# Side-chain replacements in a minibinder for a response regulator

The target is a response regulator from Nitrospirota.

Target sequence: MTNDKTVLVAVGDVFFYAKIREALTPRGYALERLKSETGLAERLSKSRPSAMILDLNDSRLDTLALLRTIKTNTIWKDLPVLAFANHEDVDTWRQAKGAGIDKIVSRNEFSARTLALLEELTVAPPAT

Starting binder sequence: HPLVEIIEKLIKEVKALLKPYEYSENFKGEREKYRVLKADFLEKKAKLENGELTDDDEDILKDLVEAFKELKEKVKEMIRLGLGNN

In silico complex, binder last:
Amino acid sequence: MTNDKTVLVAVGDVFFYAKIREALTPRGYALERLKSETGLAERLSKSRPSAMILDLNDSRLDTLALLRTIKTNTIWKDLPVLAFANHEDVDTWRQAKGAGIDKIVSRNEFSARTLALLEELTVAPPAT
Amino acid sequence: HPLVEIIEKLIKEVKALLKPYEYSENFKGEREKYRVLKADFLEKKAKLENGELTDDDEDILKDLVEAFKELKEKVKEMIRLGLGNN
Repeated sequence: MTNDKTVLVAVGDVFFYAKIREALTPRGYALERLKSETGLAERLSKSRPSAMILDLNDSRLDTLALLRTIKTNTIWKDLPVLAFANHEDVDTWRQAKGAGIDKIVSRNEFSARTLALLEELTVAPPAT
Repeated sequence: HPLVEIIEKLIKEVKALLKPYEYSENFKGEREKYRVLKADFLEKKAKLENGELTDDDEDILKDLVEAFKELKEKVKEMIRLGLGNN
């Protein structure tokens, strides 16, 4: 049984990163920060995380480009991706939906419902 | 550790600025940001004390310095604009 509960996080804002840590680590998730766009393919080839979290307003990483890289790759396109963005940033929301984001929410909803949103994407099939 | 000393000073300053507004709805967001950033700092400080601080943790401490500075200036500006008087 795989029990890899690693979540790969492309979130440079220390407040949001800290909120993610608060929400997830008590539930057994391990967080890894993605430090560069070019490191994504290498990281995914080593082991598959359970999900990714993207801040689509990140100032350091082009997280829309990361999303497109994941969703156009036949090996990784099914990796669950949760994103958040400023609710007023219509272009980012449109581009994320066009790129095939699994779930995108406002920054406020993300911080309020982090664990619930992640688990909605990563629910295992019901035990029978 | 010099970043820890800087952050501890900033925590005291932000706490003092926020204390008169403990129940103010106008400062609710700033109190929450203070709480979250402080909790993250304390966890990093504990890792340092146990010899477990990583390079990633040091980068986070640098970001925490800047985040606390920004929070401090935001609260000072809110006070200057009179948000604590209503």

All structures and effects on binding described here are computed, and none has been measured.

## Trial 1: H1S

What happens when serine replaces His1, in the loop at the binder's N-terminus?

Prediction: The design comes out ahead of the starting binder. Neither histidine nor serine keeps up a contact with the target, so the contacts do not explain the gain. H1S is kept, and this design becomes the current lead.

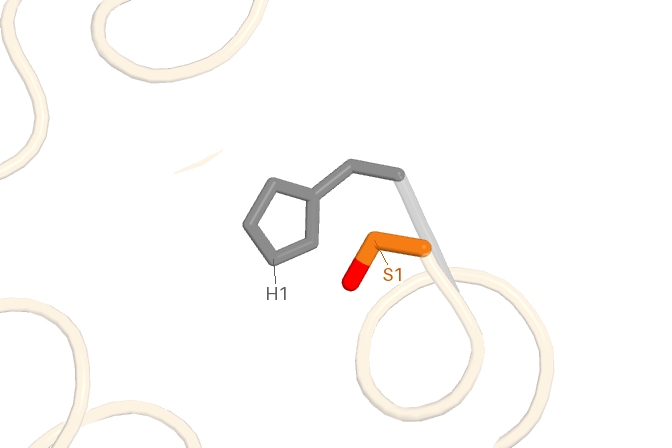
H1S, with the old side chain gray and the new one orange; target residues are blue in close-ups, but none is near enough to appear here. Throughout, dashed lines are the polar contacts of just the one model drawn; a bond that most other predictions lack is treated as absent in the text.

## Trial 2: D56N

How does the current lead fare with asparagine in place of Asp56, in helix 3?

Prediction: The modelled interface deteriorates. Asp56 forms salt bridges with the target's Arg33 and Lys35 and also rests against that lysine, whereas asparagine only grazes Lys35. The amide is similar in size to the carboxylate but neutral, which points to lost charge attraction as the cause. Asp56 stays.

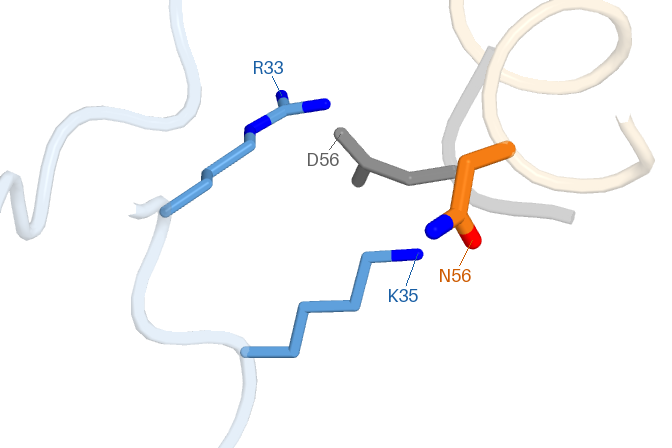
D56N beside the target's Arg33 and Lys35.

## Trial 3: R35K

What follows from exchanging Arg35, in the binder's helix 2, for lysine?

Prediction: The calculation disfavors the exchange. Arg35 makes a salt bridge with the target's Glu22, while lying near the target's similarly charged Lys19. Lysine finds no lasting partner, and elsewhere the binder's Asp56 loses its close fit against target Lys35. Since the positive charge is preserved, arginine's longer reach and broad hydrogen-bonding group probably matter. The replacement is dropped.

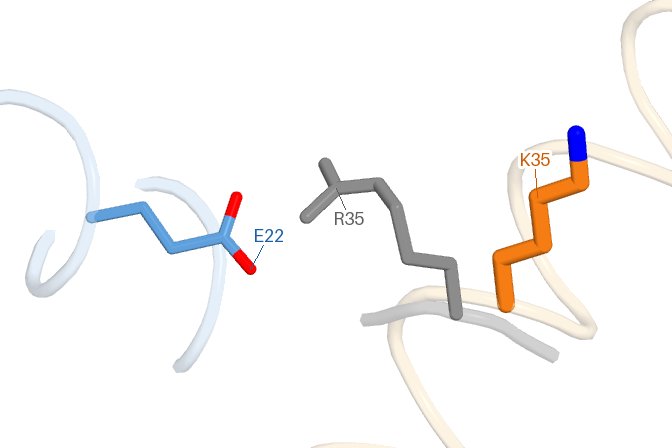
R35K with Glu22 of the target.

## Trial 4: R35D

And if the binder's Arg35 becomes aspartate?

Prediction: The design falls far behind the current lead. The calculation can no longer place the binder reliably, so there are no new contacts to interpret. A negative charge might seem to suit the target's nearby Lys19, but it cannot pair with the target's Glu22 as arginine does, and may repel it. Arg35 is retained.

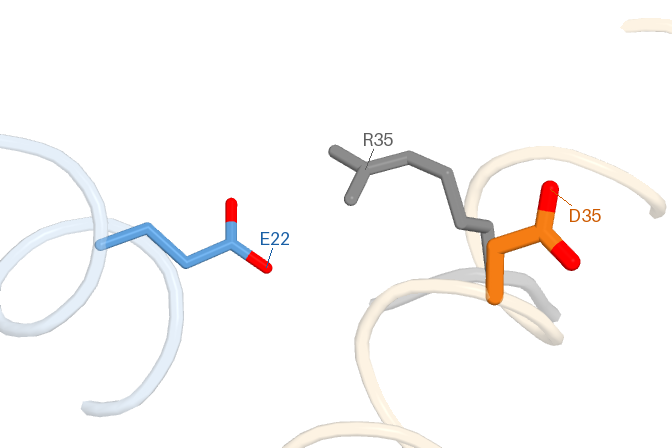
R35D shown with the target's Glu22.

## Trial 5: V36L

What does leucine do in place of the binder's Val36, in helix 2?

Prediction: Modelled binding is much weaker. Valine nestles against the target's Phe15, Ala18 and Lys19, but with leucine no dependable arrangement of the complex emerges. Both side chains are hydrophobic, so the likely problem is shape: leucine is longer and branches farther from the backbone, which may crowd a closely fitting spot. Val36 remains.

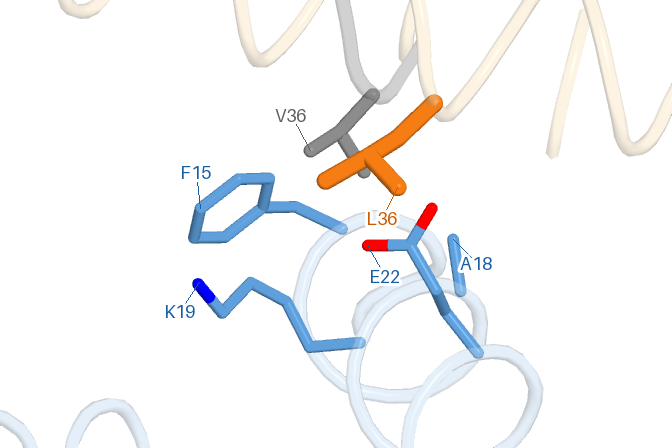
V36L among the target's Phe15, Ala18, Lys19 and Glu22.

## Trial 6: D56T

How does threonine compare with aspartate at position 56 of the binder's helix 3?

Prediction: Threonine comes out behind. It has no persistent contact with the target, and aspartate's salt bridges to the target's Arg33 and Lys35 are gone. As with asparagine, a neutral polar group seems a poor substitute for a negative charge beside these basic residues. The current lead is unchanged.

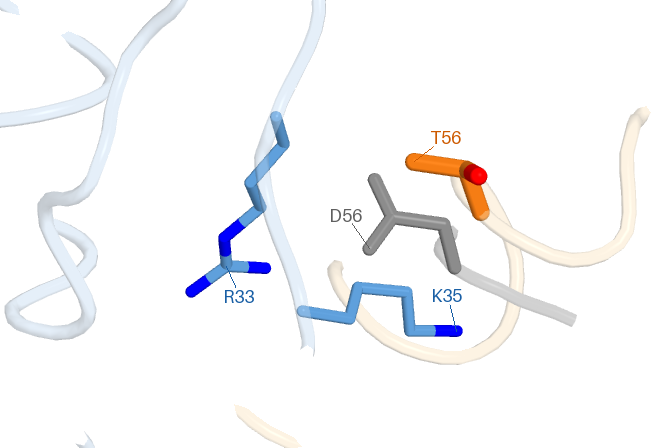
D56T with target residues Arg33 and Lys35.

## Trial 7: E32W

What is the effect of putting tryptophan at the binder's Glu32, in helix 2?

Prediction: The calculation strongly disfavors it. Glu32 forms a salt bridge with the target's Lys19; with tryptophan, the binder's position on the target becomes uncertain. The large, neutral ring cannot supply that charge pairing, and its bulk may add to the trouble. E32W is discarded.

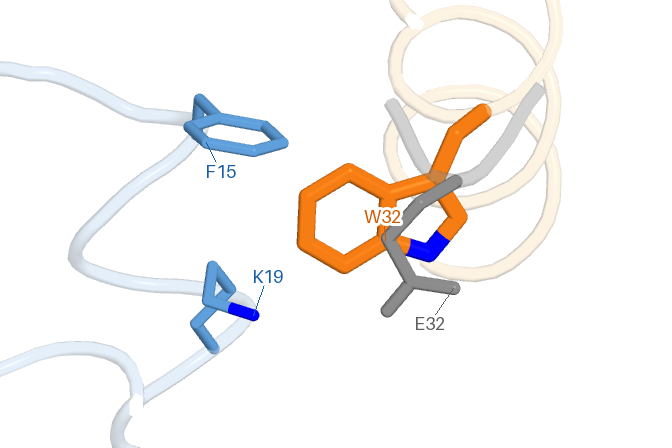
E32W near the target's Phe15 and Lys19.

## Trial 8: V36H

How does the design respond to histidine at the binder's Val36?

Prediction: The modelled interface deteriorates sharply. Valine's contacts with the target's Phe15, Ala18 and Lys19 give way to a complex too uncertain to interpret. Histidine is larger and more polar, and plausibly fits poorly on a surface formed by an aromatic ring, a methyl group and lysine's hydrocarbon stem. The current lead keeps valine.

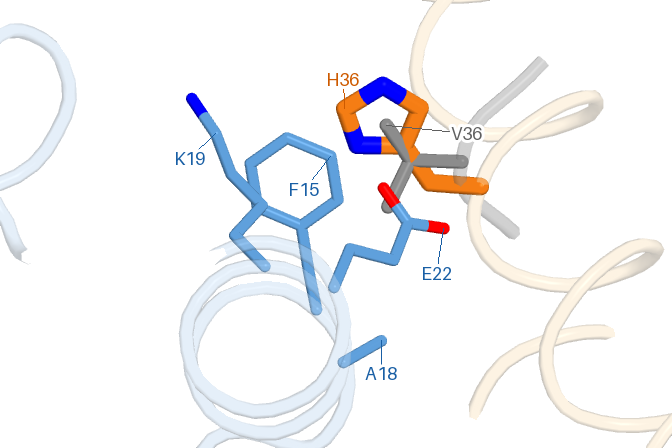
V36H with Phe15, Ala18, Lys19 and Glu22 of the target.

## Trial 9: E32K

What if the charge of the binder's Glu32 is reversed with lysine?

Prediction: The replacement is expected to be very harmful. The salt bridge to the target's Lys19 is no longer possible, and the calculation settles on no trustworthy placement. The lysines may repel each other, although the large setback with neutral tryptophan suggests that losing the acid is the shared cause. Glu32 stays.

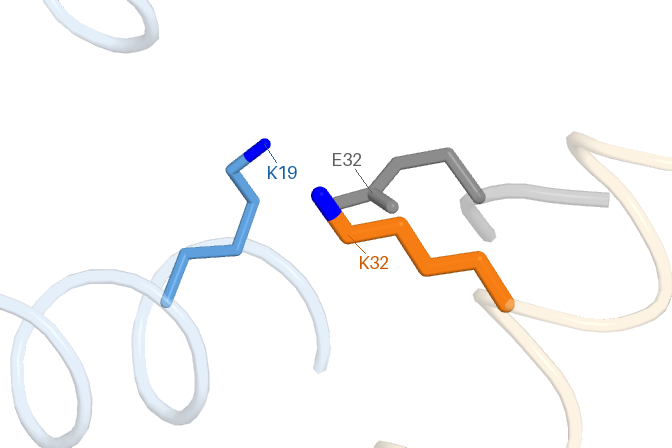
E32K alongside the target's Lys19.

## Trial 10: I60L

What comes of changing Ile60, in the binder's helix 3, to its isomer leucine?

Prediction: The modelled interface improves. Isoleucine lies against the target's Tyr17; leucine keeps that contact and also reaches the target's Arg33, although the binder's Asp56 no longer sits snugly on target Lys35. Moving the branch point outward apparently lets the same hydrophobic volume cover this surface better. I60L joins H1S in the current lead.

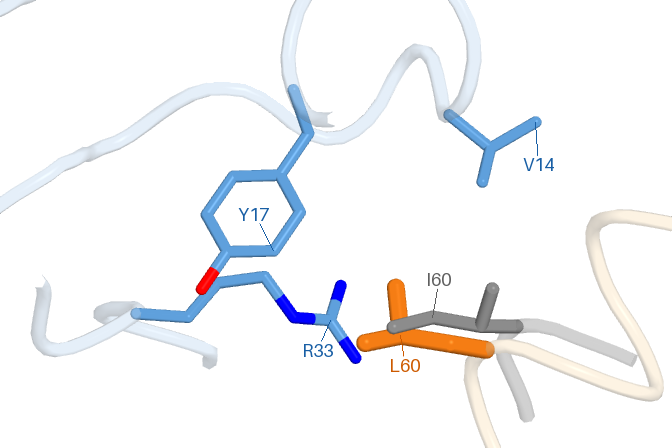
I60L with the target's Val14, Tyr17 and Arg33.

## Trial 11: L60W

How does tryptophan fare in place of the binder's new Leu60?

Prediction: Computed binding is much weaker. Tryptophan still meets the target's Tyr17, but trades leucine's contact with target Arg33 for one with target Val14. The binder's Asp56 also loses its salt bridge to Arg33. The bulky ring probably disturbs the arrangement around that arginine, at a cost the new hydrophobic contact does not repay. Leu60 is retained.

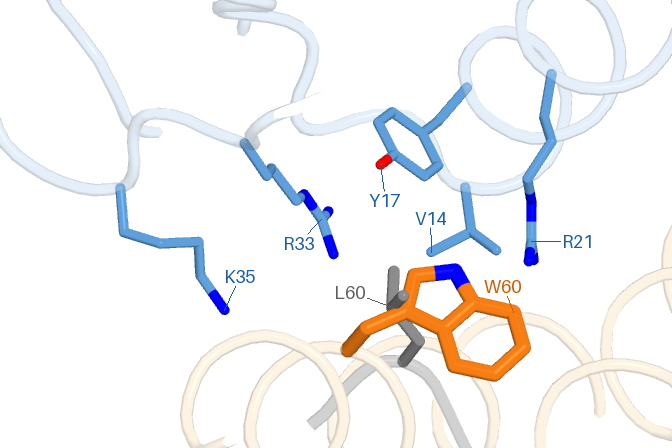
L60W amid the target's Val14, Tyr17, Arg21, Arg33 and Lys35.

## Trial 12: E43K

What happens when Glu43, in the binder's helix 2, becomes lysine?

Prediction: The design comes out behind the current lead. Glutamate forms a salt bridge with the target's Arg21, while lysine makes no sustained contact. The binder's Lys44 already lies near that arginine, so the replacement likely removes an attraction where positive charges are already close together. Glu43 is kept.

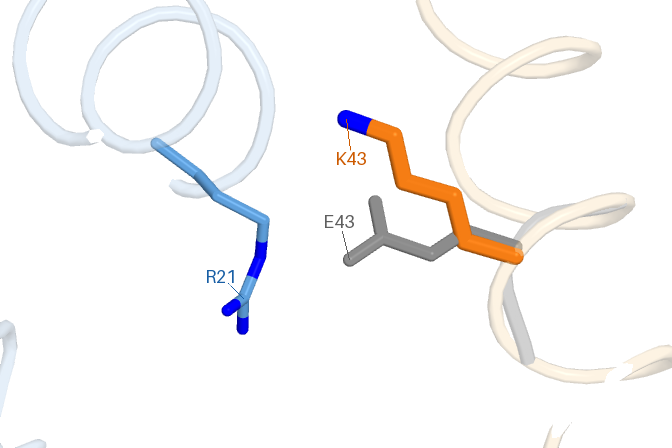
E43K with the target's Arg21.

## Trial 13: V36I

How does isoleucine, one carbon larger, compare with the binder's Val36?

Prediction: Isoleucine is disfavored by the calculation. It touches the same target residues as valine, Phe15, Ala18 and Lys19, and the binder's Arg35 is no longer close to the like charge of Lys19. These contacts do not explain the setback. Sharing valine's branching near the backbone may make isoleucine less disruptive than leucine or histidine, while its extra carbon still strains the fit. Val36 stays.

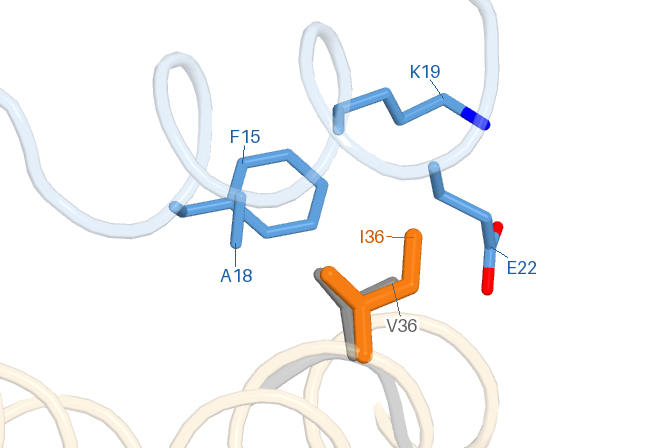
V36I against the target's Phe15, Ala18, Lys19 and Glu22.

## Trial 14: D40F

What results from replacing Asp40, in the binder's helix 2, with phenylalanine?

Prediction: Modelled binding is stronger. Aspartate touches the target's Ala18 and forms a salt bridge with its Arg21. Phenylalanine gives up that bridge but spreads across the target's Val14, Tyr17, Ala18 and Arg21, and the binder's Asp56 regains its close contact with target Lys35. Covering this largely nonpolar patch seems to be worth more than the charge pair. D40F is carried into the current lead.

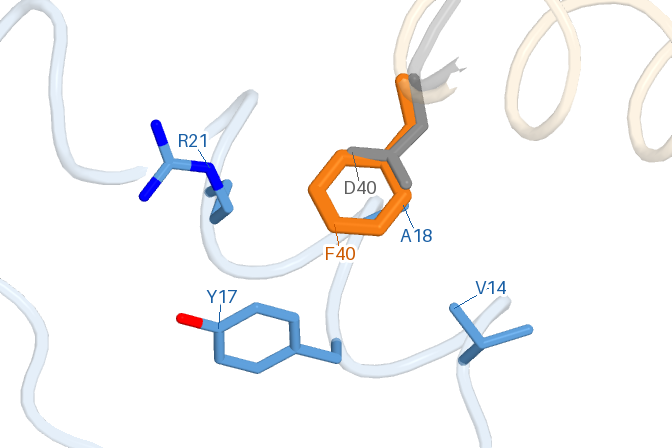
D40F with the target's Val14, Tyr17, Ala18 and Arg21.

## Trial 15: D63V

What does valine do in place of Asp63, in the binder's helix 3?

Prediction: The modelled interface deteriorates greatly. Asp63 rests on the target's Val14 and forms a salt bridge with its Arg60. With valine, the binder sits differently on the target, and the new side chain meets target Tyr17 and Ala18 instead. The salt bridge may therefore help to set the binder's orientation. The replacement is not adopted.

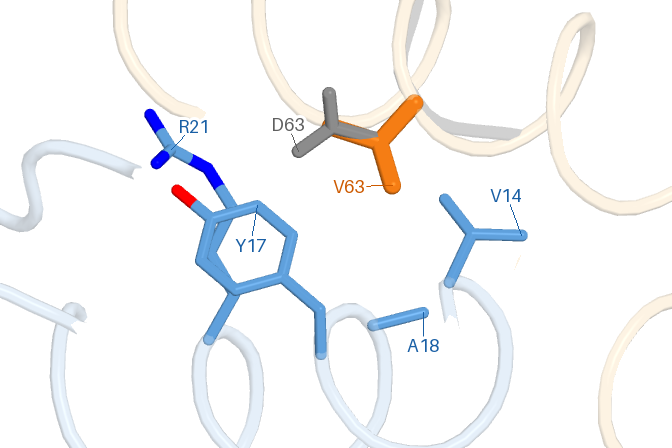
D63V, with the old binder overlaid on the new placement, near the target's Val14, Tyr17, Ala18 and Arg21.

## Trial 16: V36Y

What is the outcome with tyrosine at the binder's Val36?

Prediction: The design comes out far behind. Tyrosine keeps valine's contacts with the target's Phe15 and Lys19, but leaves its Ala18 and reaches its Glu22. Elsewhere, the binder's Asp63 gains a salt bridge with target Arg33, which does not make up the difference. The ring is probably too large for the space valine fills, in keeping with the other replacements here. Val36 remains.

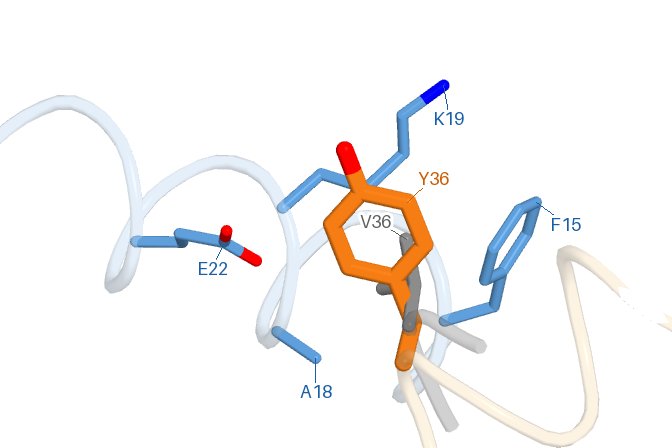
V36Y beside the target's Phe15, Ala18, Lys19 and Glu22.

## The best design

The best design carries H1S, D40F and I60L. It comes out far ahead of the starting binder in the prediction, and its interface is modelled with confidence.

Final binder sequence: SPLVEIIEKLIKEVKALLKPYEYSENFKGEREKYRVLKAFFLEKKAKLENGELTDDDEDLLKDLVEAFKELKEKVKEMIRLGLGNN

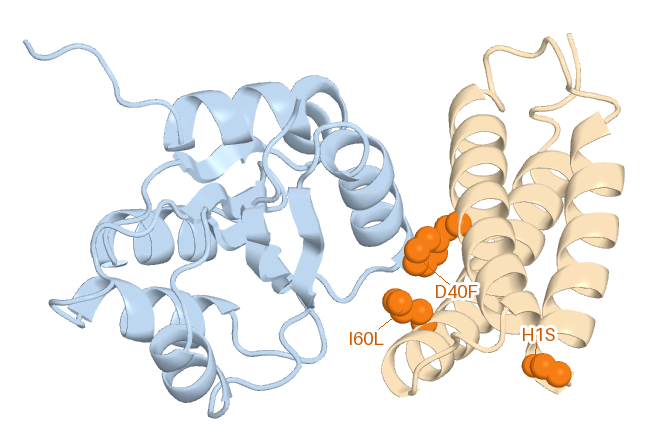
The whole final complex, with the target pale blue, the binder pale orange and the side chains changed by H1S, D40F and I60L as orange spheres.

## What this target wants from a binder

The predictions favor a well-fitted hydrophobic center, presented by binder helices 2 and 3, over the target's Val14, Phe15, Tyr17 and Ala18. They prefer a compact valine at binder position 36, an aromatic phenylalanine at 40 and leucine at 60. The binder's Lys33, Leu37 and Leu64 also touch this patch, but were not varied.

Around that center, the predictions favor complementary charges: binder Glu32 with target Lys19, binder Arg35 with target Glu22, binder Glu43 with target Arg21, binder Asp56 with target Arg33 and Lys35, and binder Asp63 with target Arg60.

They argue against neutralizing or reversing those binder charges, substituting lysine for Arg35, enlarging Val36 or putting tryptophan at position 60. Among the replacements tried, giving up a salt bridge is favored only at position 40, where the new ring can lie across the target's hydrophobic patch.